# Tuning a nanobody against a DUF2141 protein

The target was a DUF2141 domain-containing protein from Bacteroidota.

Target sequence: MKKISFILVFLLSFGIIAHSQSITFNITGIQKAIGRIHLGFFTNEKDYKIEKPTINKYISKKDLKNGKITVRFDDIPAGTYGVCLLDDENENGKMDYSFFIPQEGFGFSNYYHKGMSKPKFDSFKFDLDSGVHKVVEIKIRYM

Starting nanobody, numbered sequentially along the chain: DVQLQASGGGSVQAGGSLRLSCVASQNILGFYFPGWYRQVPGSQRERVALIFMFWTNNAGSVEGRFTISRDNAKNSIYLQMNNLKPEDSAVYYCRAMGGGGYWGQGTQVTVSS

Here is the predicted structure of the unmutated complex.
């Protein structure tokens, strides 16, 4: 990034900071176009255990095609992350679900297993190194 | 297997409140989707409220009236039920996915008009 005259423009534009690294999420197995996707980023096992994400991202399903959404983020600092996904189908629609309770979809970064226990952080963590473009797979599971 | 035992039911007039408690026999932190379910005799069990990580989800019929909460130190989940209606009358059960198939006896909630 050039330091000279363009640093001032970035600082005055309400803080959209582009890093040299980026993440693309390939999200698959989305069953319905209702609601939105919520990504919760954890930076360590302790925050994962207390269920306190450091970064939260919300993704519209408007670009859903064949059960898939691809999204890129350029504003994630370098570091270690584990990402949890919730398919939040109920947030944006006021439908009566008395007979058809919405199926809550969930997923974890680079991790897919149909077991009954949540994964340990080490099972779904990844590193985002400075200057790297990372591709992360999240396959949604429904119970 | 983990067993979850619901308590705190009772009889109440419409518009009233009840708080249900559920204590796990083992650590619940390792299991998916602790939550509350209810069943009227002759009907299928229906989901009432779930908690997953930092997310909660209510059934539409109880939205704005019921609140699920969790106390990890006490290995417990709770259901605060406000503005109760006669159609909320049911046996209430708690469950965590991965805790096995046993529902236990549940706790009866009866709302009279």
């Amino acid at each position: 990034m050039k330091k000279i005259s363009f640093i001032l423009v970035f600082l005055l534009s309400f803080g959209i900071i582009a890093h040299s690294q980026s993440i693309t999420f390939n999200i698959t197995g989305i069953q319905k176009a209702i609601g939105r996707i919520h990504l919760g980023f954890f930076t360590n096992e302790k925050d994962y255990k207390i269920e306190k994400p450091t970064i939260n991202k919300y993704i519209s399903k408007k670009d859903l095609k064949n059960g898939k959404i691809t999204v890129r983020f350029d504003d994630i600092p370098a570091g270690t992350y584990g990402v949890c996904l919730l398919d939040d189908e109920n947030e944006n629609g006021k439908m009566d679900y008395s007979f058809f309770i919405p199926q809550e979809g969930f997923g974890f970064s680079n991790y897919y297993h149909k077991g009954m226990s949540k994964p340990k952080f080490d099972s779904f963590k990844f590193d985002l190194d400075s200057g790297v473009h990372k591709v992360v797979e999240i396959k949604i599971r429904y119970m | 297997d983990v067993q979850l035992q619901a308590s705190g039911g009772g009889s109440v007039q419409a518009g009233g409140s009840l708080r249900l408690s559920c204590v796990a026999s083992q650590n619940i932190l390792g299991f998916y989707f602790p939550g509350w379910y209810r069943q009227v005799p002759g009907s299928q069990r229906e989901r009432v409220a779930l908690i997953f990580m930092f997310w909660t989800n209510n059934a539409g019929s109880v939205e704005g009236r019921f609140t699920i909460s969790r106390d990890n130190a006490k290995n417990s989940i709770y259901l605060q039920m406000n503005n109760l209606k006669p159609e909320d009358s049911a046996v209430y059960y708690c469950r965590a996915m991965g805790g096995g198939g046993y529902w236990g006896q549940g706790t009866q909630v009866t709302v009279s008009s």

Every structure and binding change here came from computer prediction, not from measurement.

## Step 1: L29E/Y32L/F54G/N57S

L29E/Y32L/F54G/N57S was predicted to be very helpful and became the best design so far. In the binder's CDR1, E29 kept a backbone hydrogen bond to target K118. L32 still lay against target F106 and K118 but lost the tyrosine's wider reach.

In CDR2, G54 gave up packing around target H38 and F42 for a backbone hydrogen bond to E51, and S57 bonded to target D88 where asparagine had bonded to E104. The nanobody shifted, bringing its F52 onto target C84. Shedding bulk may have allowed a better fit, though no single mutation could be credited.

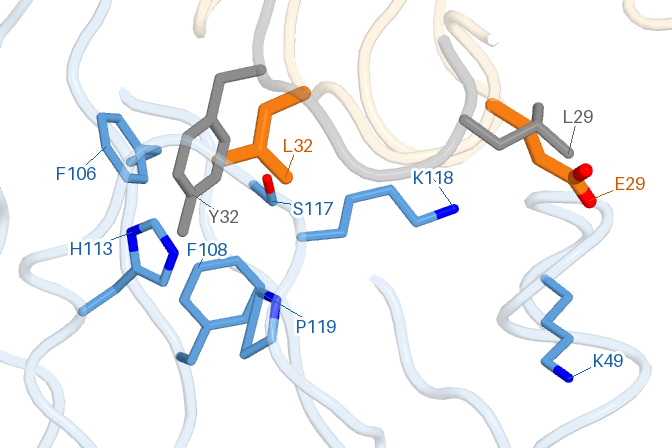
Y32L and L29E near target F106, F108 and K118, with old side chains gray, new ones orange and target residues blue. Only one of the repeated predictions is pictured each time, with dashes for its possible hydrogen bonds; only those that persist from model to model count as bonds in the text.

## Step 2: W55L

W55L, in CDR2, was computed to be favorable and was kept. Leucine held on to target H38, G40 and L86, while giving up the tryptophan's contact with L39 and hydrogen bond to N56. The pose moved again, and binder Q44 and L50 reached target Y97 and L86, respectively. A smaller hydrophobic side chain seemed to cover this patch while letting other residues settle in.

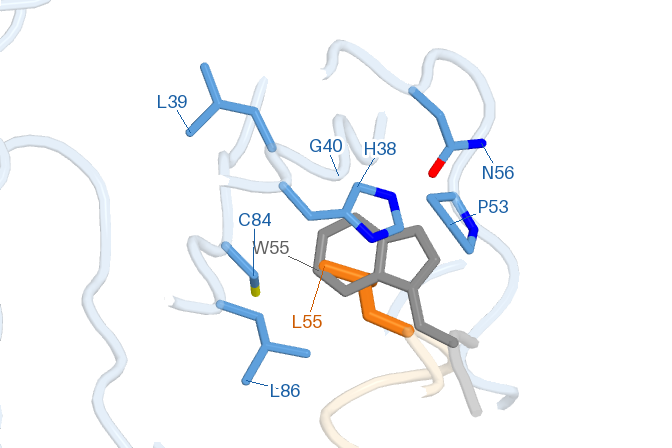
W55L beside target H38, G40, N56 and L86.

## Step 3: F33A/M53G

The model predicted F33A/M53G to be very harmful, and it was dropped. In CDR1, F33 had rested on target E104 and F106, whereas alanine made no lasting contact. In CDR2, glycine lost the methionine's packing against target F42, Y48, C84 and K118. Stripping both side chains probably cost too much buried surface, though their shares were unclear.

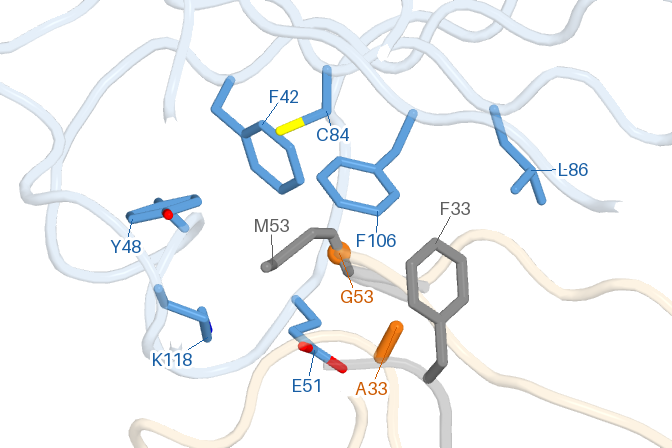
M53G and F33A with target F42, Y48, C84 and F106.

## Step 4: G30P/G98L

G30P/G98L was predicted to be harmless but no help, so it was not kept. Proline preserved CDR1's backbone hydrogen bond to target K118, and L98 in CDR3 added packing on target M116 and M143. Meanwhile, binder F33 and Y37 lost hold of target E104, which may have offset the gain.

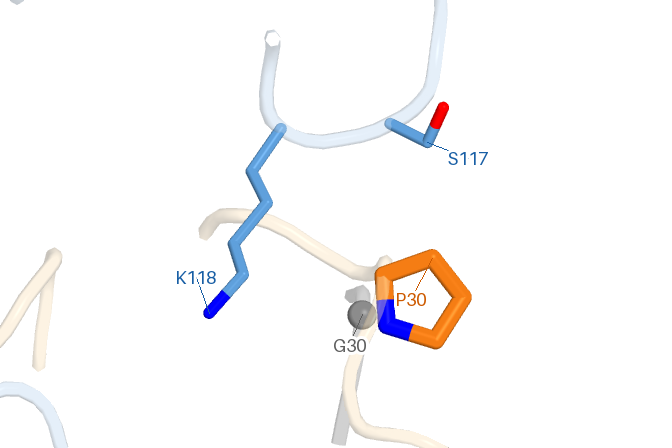
G30P next to target S117 and K118.

## Step 5: F52L/L55F

Swapping two CDR2 side chains with F52L/L55F was computed to be strongly unfavorable. Binder F52 had spread across target C84, L85, L86, F106 and F108, but leucine reached only L86. F55 met target H38 and N56 while losing G40 and L86, and the pose shifted. The discarded pair had the same overall composition, suggesting that the placement of the aromatic ring mattered.

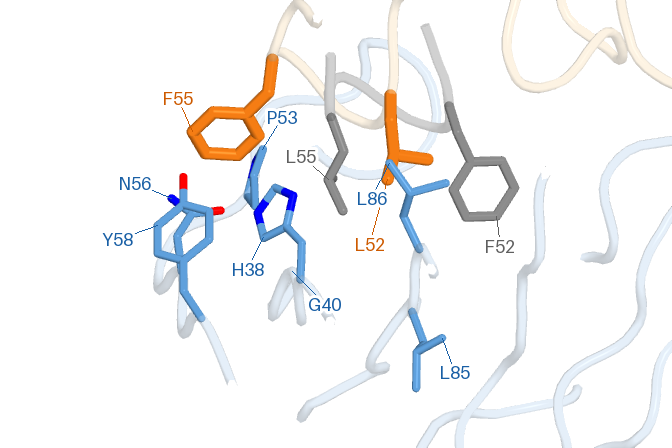
L55F and F52L near target H38, N56, L85 and L86.

## Step 6: F52G/M53L

F52G/M53L was predicted to be harmful and was set aside. Binder L53 packed on target Y48, C84, F108 and K118, much as methionine had. Glycine at 52, however, left the hydrophobic strand surface and only grazed target E51. The missing phenylalanine was the likelier cause.

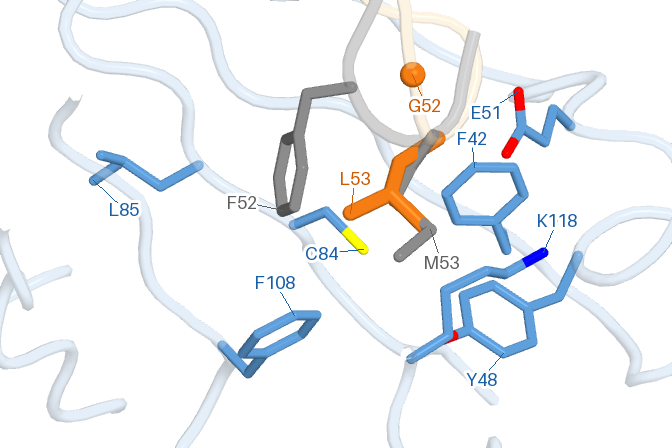
M53L and F52G with target Y48, C84, L85 and F108.

## Step 7: L50R/G54Y

With L50R/G54Y in CDR2, the computed effect was strongly unfavorable, and the design was rejected. R50 formed salt bridges to target D88 and E104. Y54 replaced glycine's backbone bond to target E51 with bonds to H38 and N56 and broad packing. Yet binder F52 lost target F108, and binder Q44 lost target Y97. The added bulk may have disturbed the fit, despite the attractive new contacts.

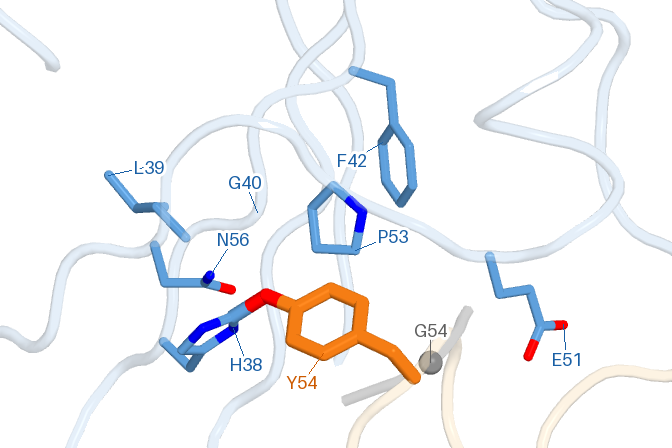
G54Y among target H38, F42, E51, P53 and N56.

## Step 8: M53L/N58Y

M53L/N58Y, both in CDR2, was predicted to be helpful and became the best design so far. L53 kept target Y48, C84 and K118, exchanging F42 for E51 and F108. Position 58 only brushed target N90 and E91, before and after. Leucine's fit may have helped, although the tyrosine could not be ruled out. The result also pointed to F52G as the problem in step 6.

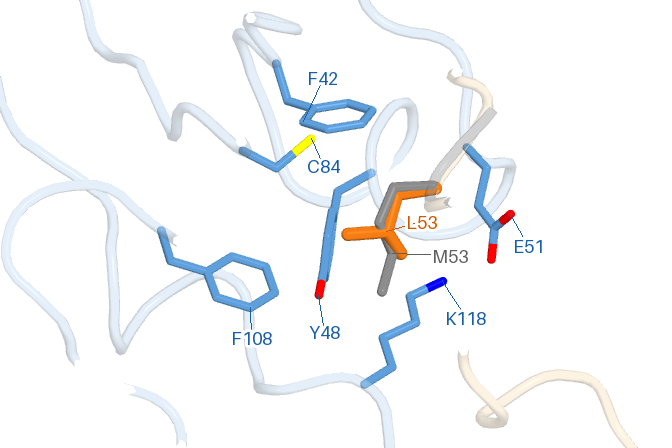
M53L with target Y48, E51, C84, F108 and K118.

## Step 9: S57R/A59S

The CDR2 pair S57R/A59S was computed to be unfavorable and was not kept. Arginine replaced the serine's hydrogen bond to target D88 with salt bridges to D88 and E104, while position 59 stayed at the fringe near target N90. The contacts did not explain the decline, though confining a long, charged side chain can cost more than its salt bridges repay.

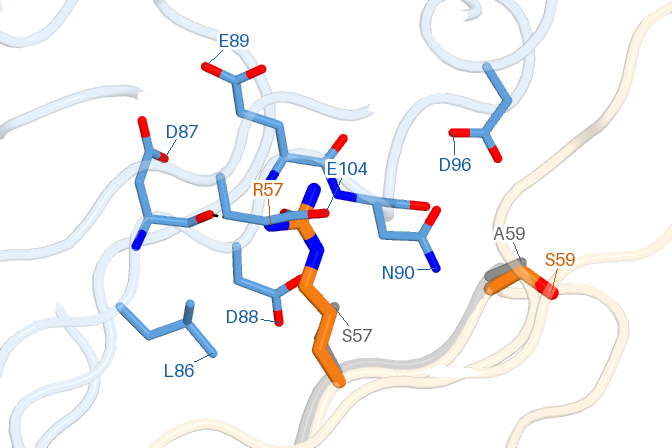
S57R and A59S near target D88, E89, N90 and E104.

## Step 10: I51L/G54S

Small as it looked, I51L/G54S was predicted to be very harmful and was dropped. Binder position 51 had no stable target contact either way. S54 hydrogen-bonded to the backbone of target E51, but binder L50 came off target L86. CDR2 may have needed glycine's backbone freedom, or L51 may have altered the loop's support.

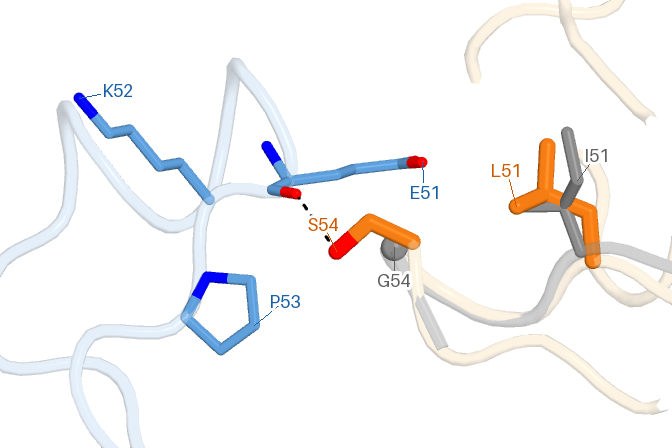
G54S and I51L with target E51, K52 and P53.

## Step 11: L55V/S57K

L55V/S57K was computed to be strongly unfavorable and was discarded too. The shorter valine lost all of binder L55's packing on target H38, G40, C84 and L86. K57 formed salt bridges to target D88 and E91 but sat near the positively charged R36, and the pose shifted. Lost packing and charge repulsion were both plausible causes.

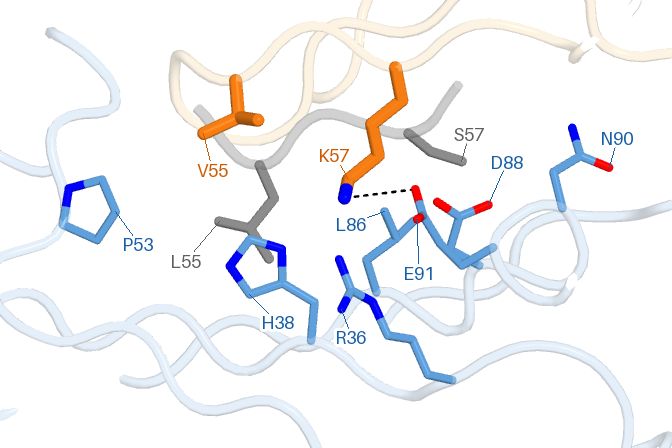
S57K and L55V near target R36, H38, L86, D88 and E91.

## Step 12: M97V

M97V in CDR3 was predicted to be harmless, with no gain to carry forward. Methionine had packed on target M116, which valine hardly reached. That contact appeared dispensable, or was balanced by new ones from binder R45 and L55 to target Y97 and P53, respectively.

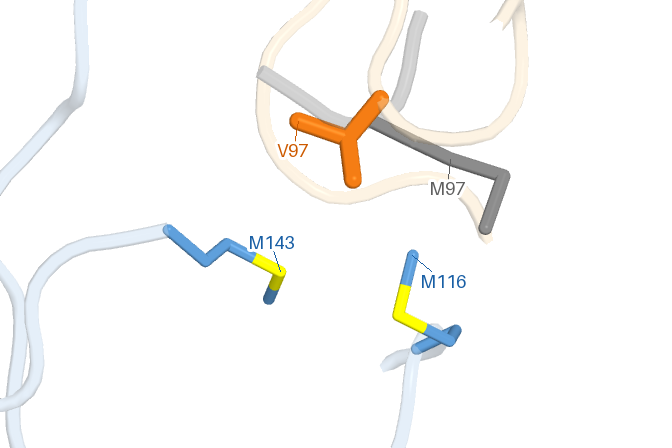
M97V beside target M116 and M143.

## Step 13: P34M/G98H

The model computed P34M/G98H to be favorable, making it the best design so far. In CDR3, H98 hydrogen-bonded to the backbone of target M116, where glycine had only skimmed E104. Position 34 in CDR1 made no lasting target contact with either side chain. The new bond may have outweighed some packing lost elsewhere, or replacing proline may have helped indirectly.

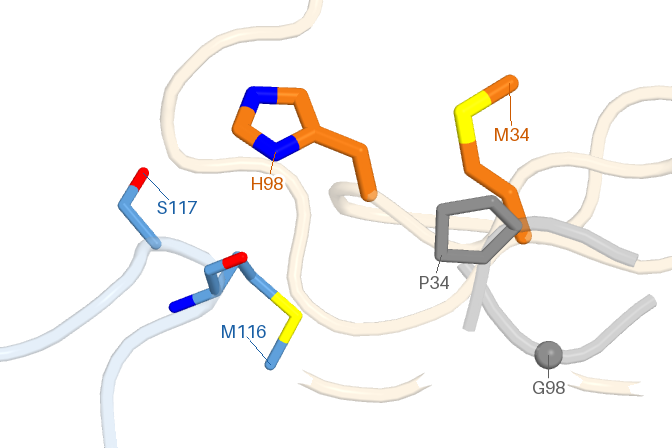
G98H and P34M near target M116 and S117, with the old binder laid onto the new pose.

## Step 14: L50Q/L55F

L50Q/L55F was predicted to be very harmful and was rejected. Binder Q50 lost the leucine's packing on target E104, as did binder R47. F55 actually covered more of the target than leucine, adding L39, F42, P53 and C84. As in step 5, phenylalanine here accompanied a large decline, but both times another mutation could have been responsible.

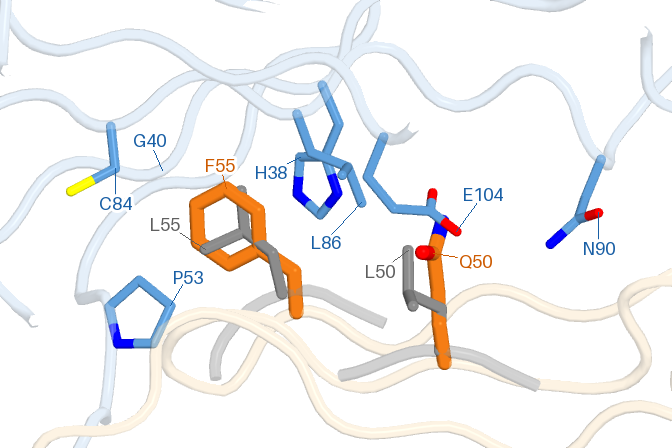
L55F and L50Q with target H38, G40, L86 and E104.

## Step 15: G30E/L53H/Y58Q/G99W

G30E/L53H/Y58Q/G99W was computed to be unfavorable and was left behind. Binder E30 kept the backbone bond to target K118, and Q58 remained peripheral. H53 retained target C84, F108 and K118, while W99 in CDR3 gained packing and a backbone bond at target M116. Binder F33 lost target L86, but the contacts offered no clear culprit.

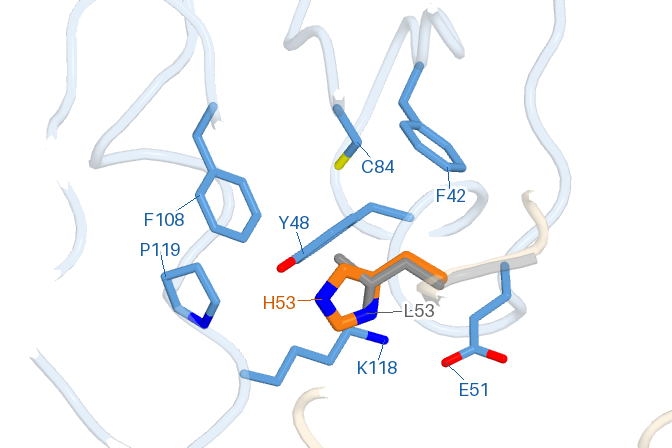
L53H among target Y48, C84, F108 and K118.

## Step 16: L50V

On its own, L50V was predicted to be neutral and was not adopted. Valine packed on target E104 just as leucine had. Binder F52 gained some packing while F33 lost some. Position 50 seemed to tolerate a smaller side chain that stayed nonpolar.

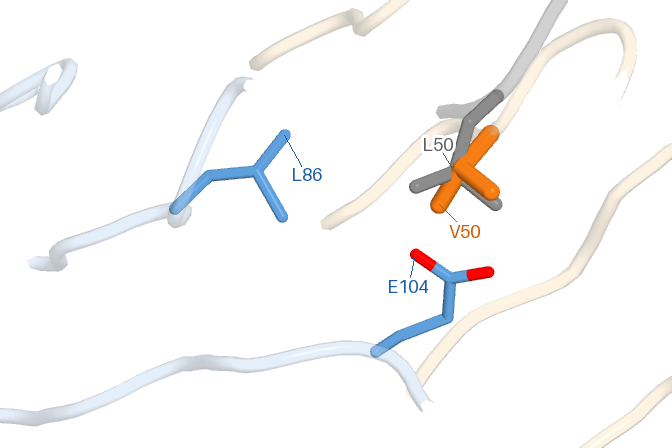
L50V beside target L86 and E104.

## Step 17: L53S/G101D

L53S/G101D was predicted to be helpful and became the best design so far. Binder S53 kept only target C84, releasing E51, F108 and K118, and D101 in CDR3 lightly touched target I101 and M116. Elsewhere, binder Y37 bonded to target E104, while binder L50 and F52 regained target L86 and C84, respectively. Serine may have made room for its neighbors. Whichever mutation helped, a large side chain at 53 appeared unnecessary.

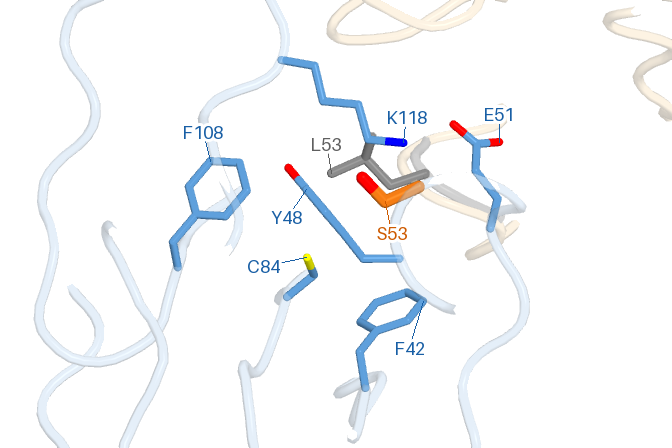
L53S with target E51, C84, F108 and K118.

## Step 18: A59T

For A59T in CDR2, the computed effect was neutral, so alanine stayed. Threonine turned a glancing contact into a hydrogen bond with target N92. At this edge of the interface, the bond may have been worth little more than one with water.

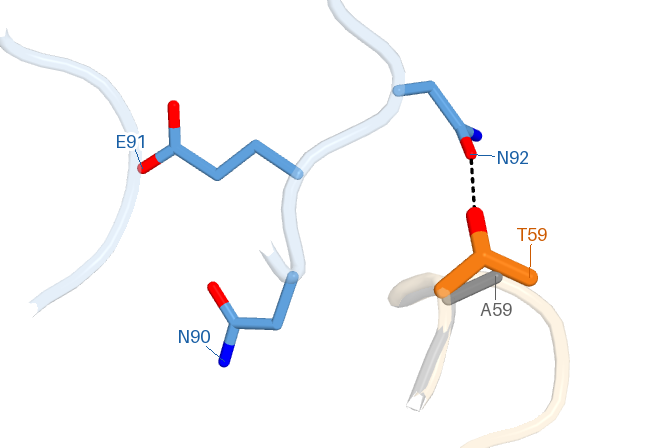
A59T near target N90, E91 and N92.

## What the predictions favor

The best design overall came from step 17 and carried L29E/Y32L/P34M/M53S/F54G/W55L/N57S/N58Y/G98H/G101D. Its predicted binding was far better than that of the start, and its interface was modeled with confidence.

Final nanobody: DVQLQASGGGSVQAGGSLRLSCVASQNIEGFLFMGWYRQVPGSQRERVALIFSGLTSYAGSVEGRFTISRDNAKNSIYLQMNNLKPEDSAVYYCRAMHGGDYWGQGTQVTVSS

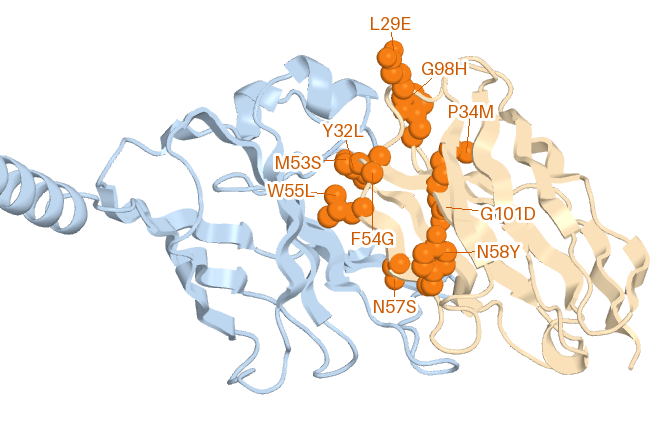
The whole final complex, with the target pale blue, the binder pale orange and side chains that differ from the start as orange spheres.

The predictions favored a hydrophobic center built on CDR2. Binder F52 lay across target C84, L85, L86, F106 and F108, flanked by a medium-sized leucine at 55 on target H38 and G40, and by leucine at 50, where valine also served. In CDR1, L32 covered target F106, F108 and M116.

Around that center, they favored glycine at binder position 54, with its backbone bonded to target E51, and a small serine at 57 facing target D88. Position 53 accepted either leucine or serine. Binder G30 bonded to the backbone of target K118, and H98 and G99 to that of M116. Framework residues also took part, with Y37 and R47 holding target E104 and R70 pairing with target E51.

The changes to avoid were shrinking binder F52, removing the side chains at 33 and 53 together, giving 54 a side chain, moving 55 away from leucine, making 50 polar or charged, and putting a long positive residue at 57. These were tested in combinations, so each was a warning rather than an isolated effect. Throughout, extra contacts and salt bridges were no guarantee of better predicted binding, and compact side chains around F52 often fared better.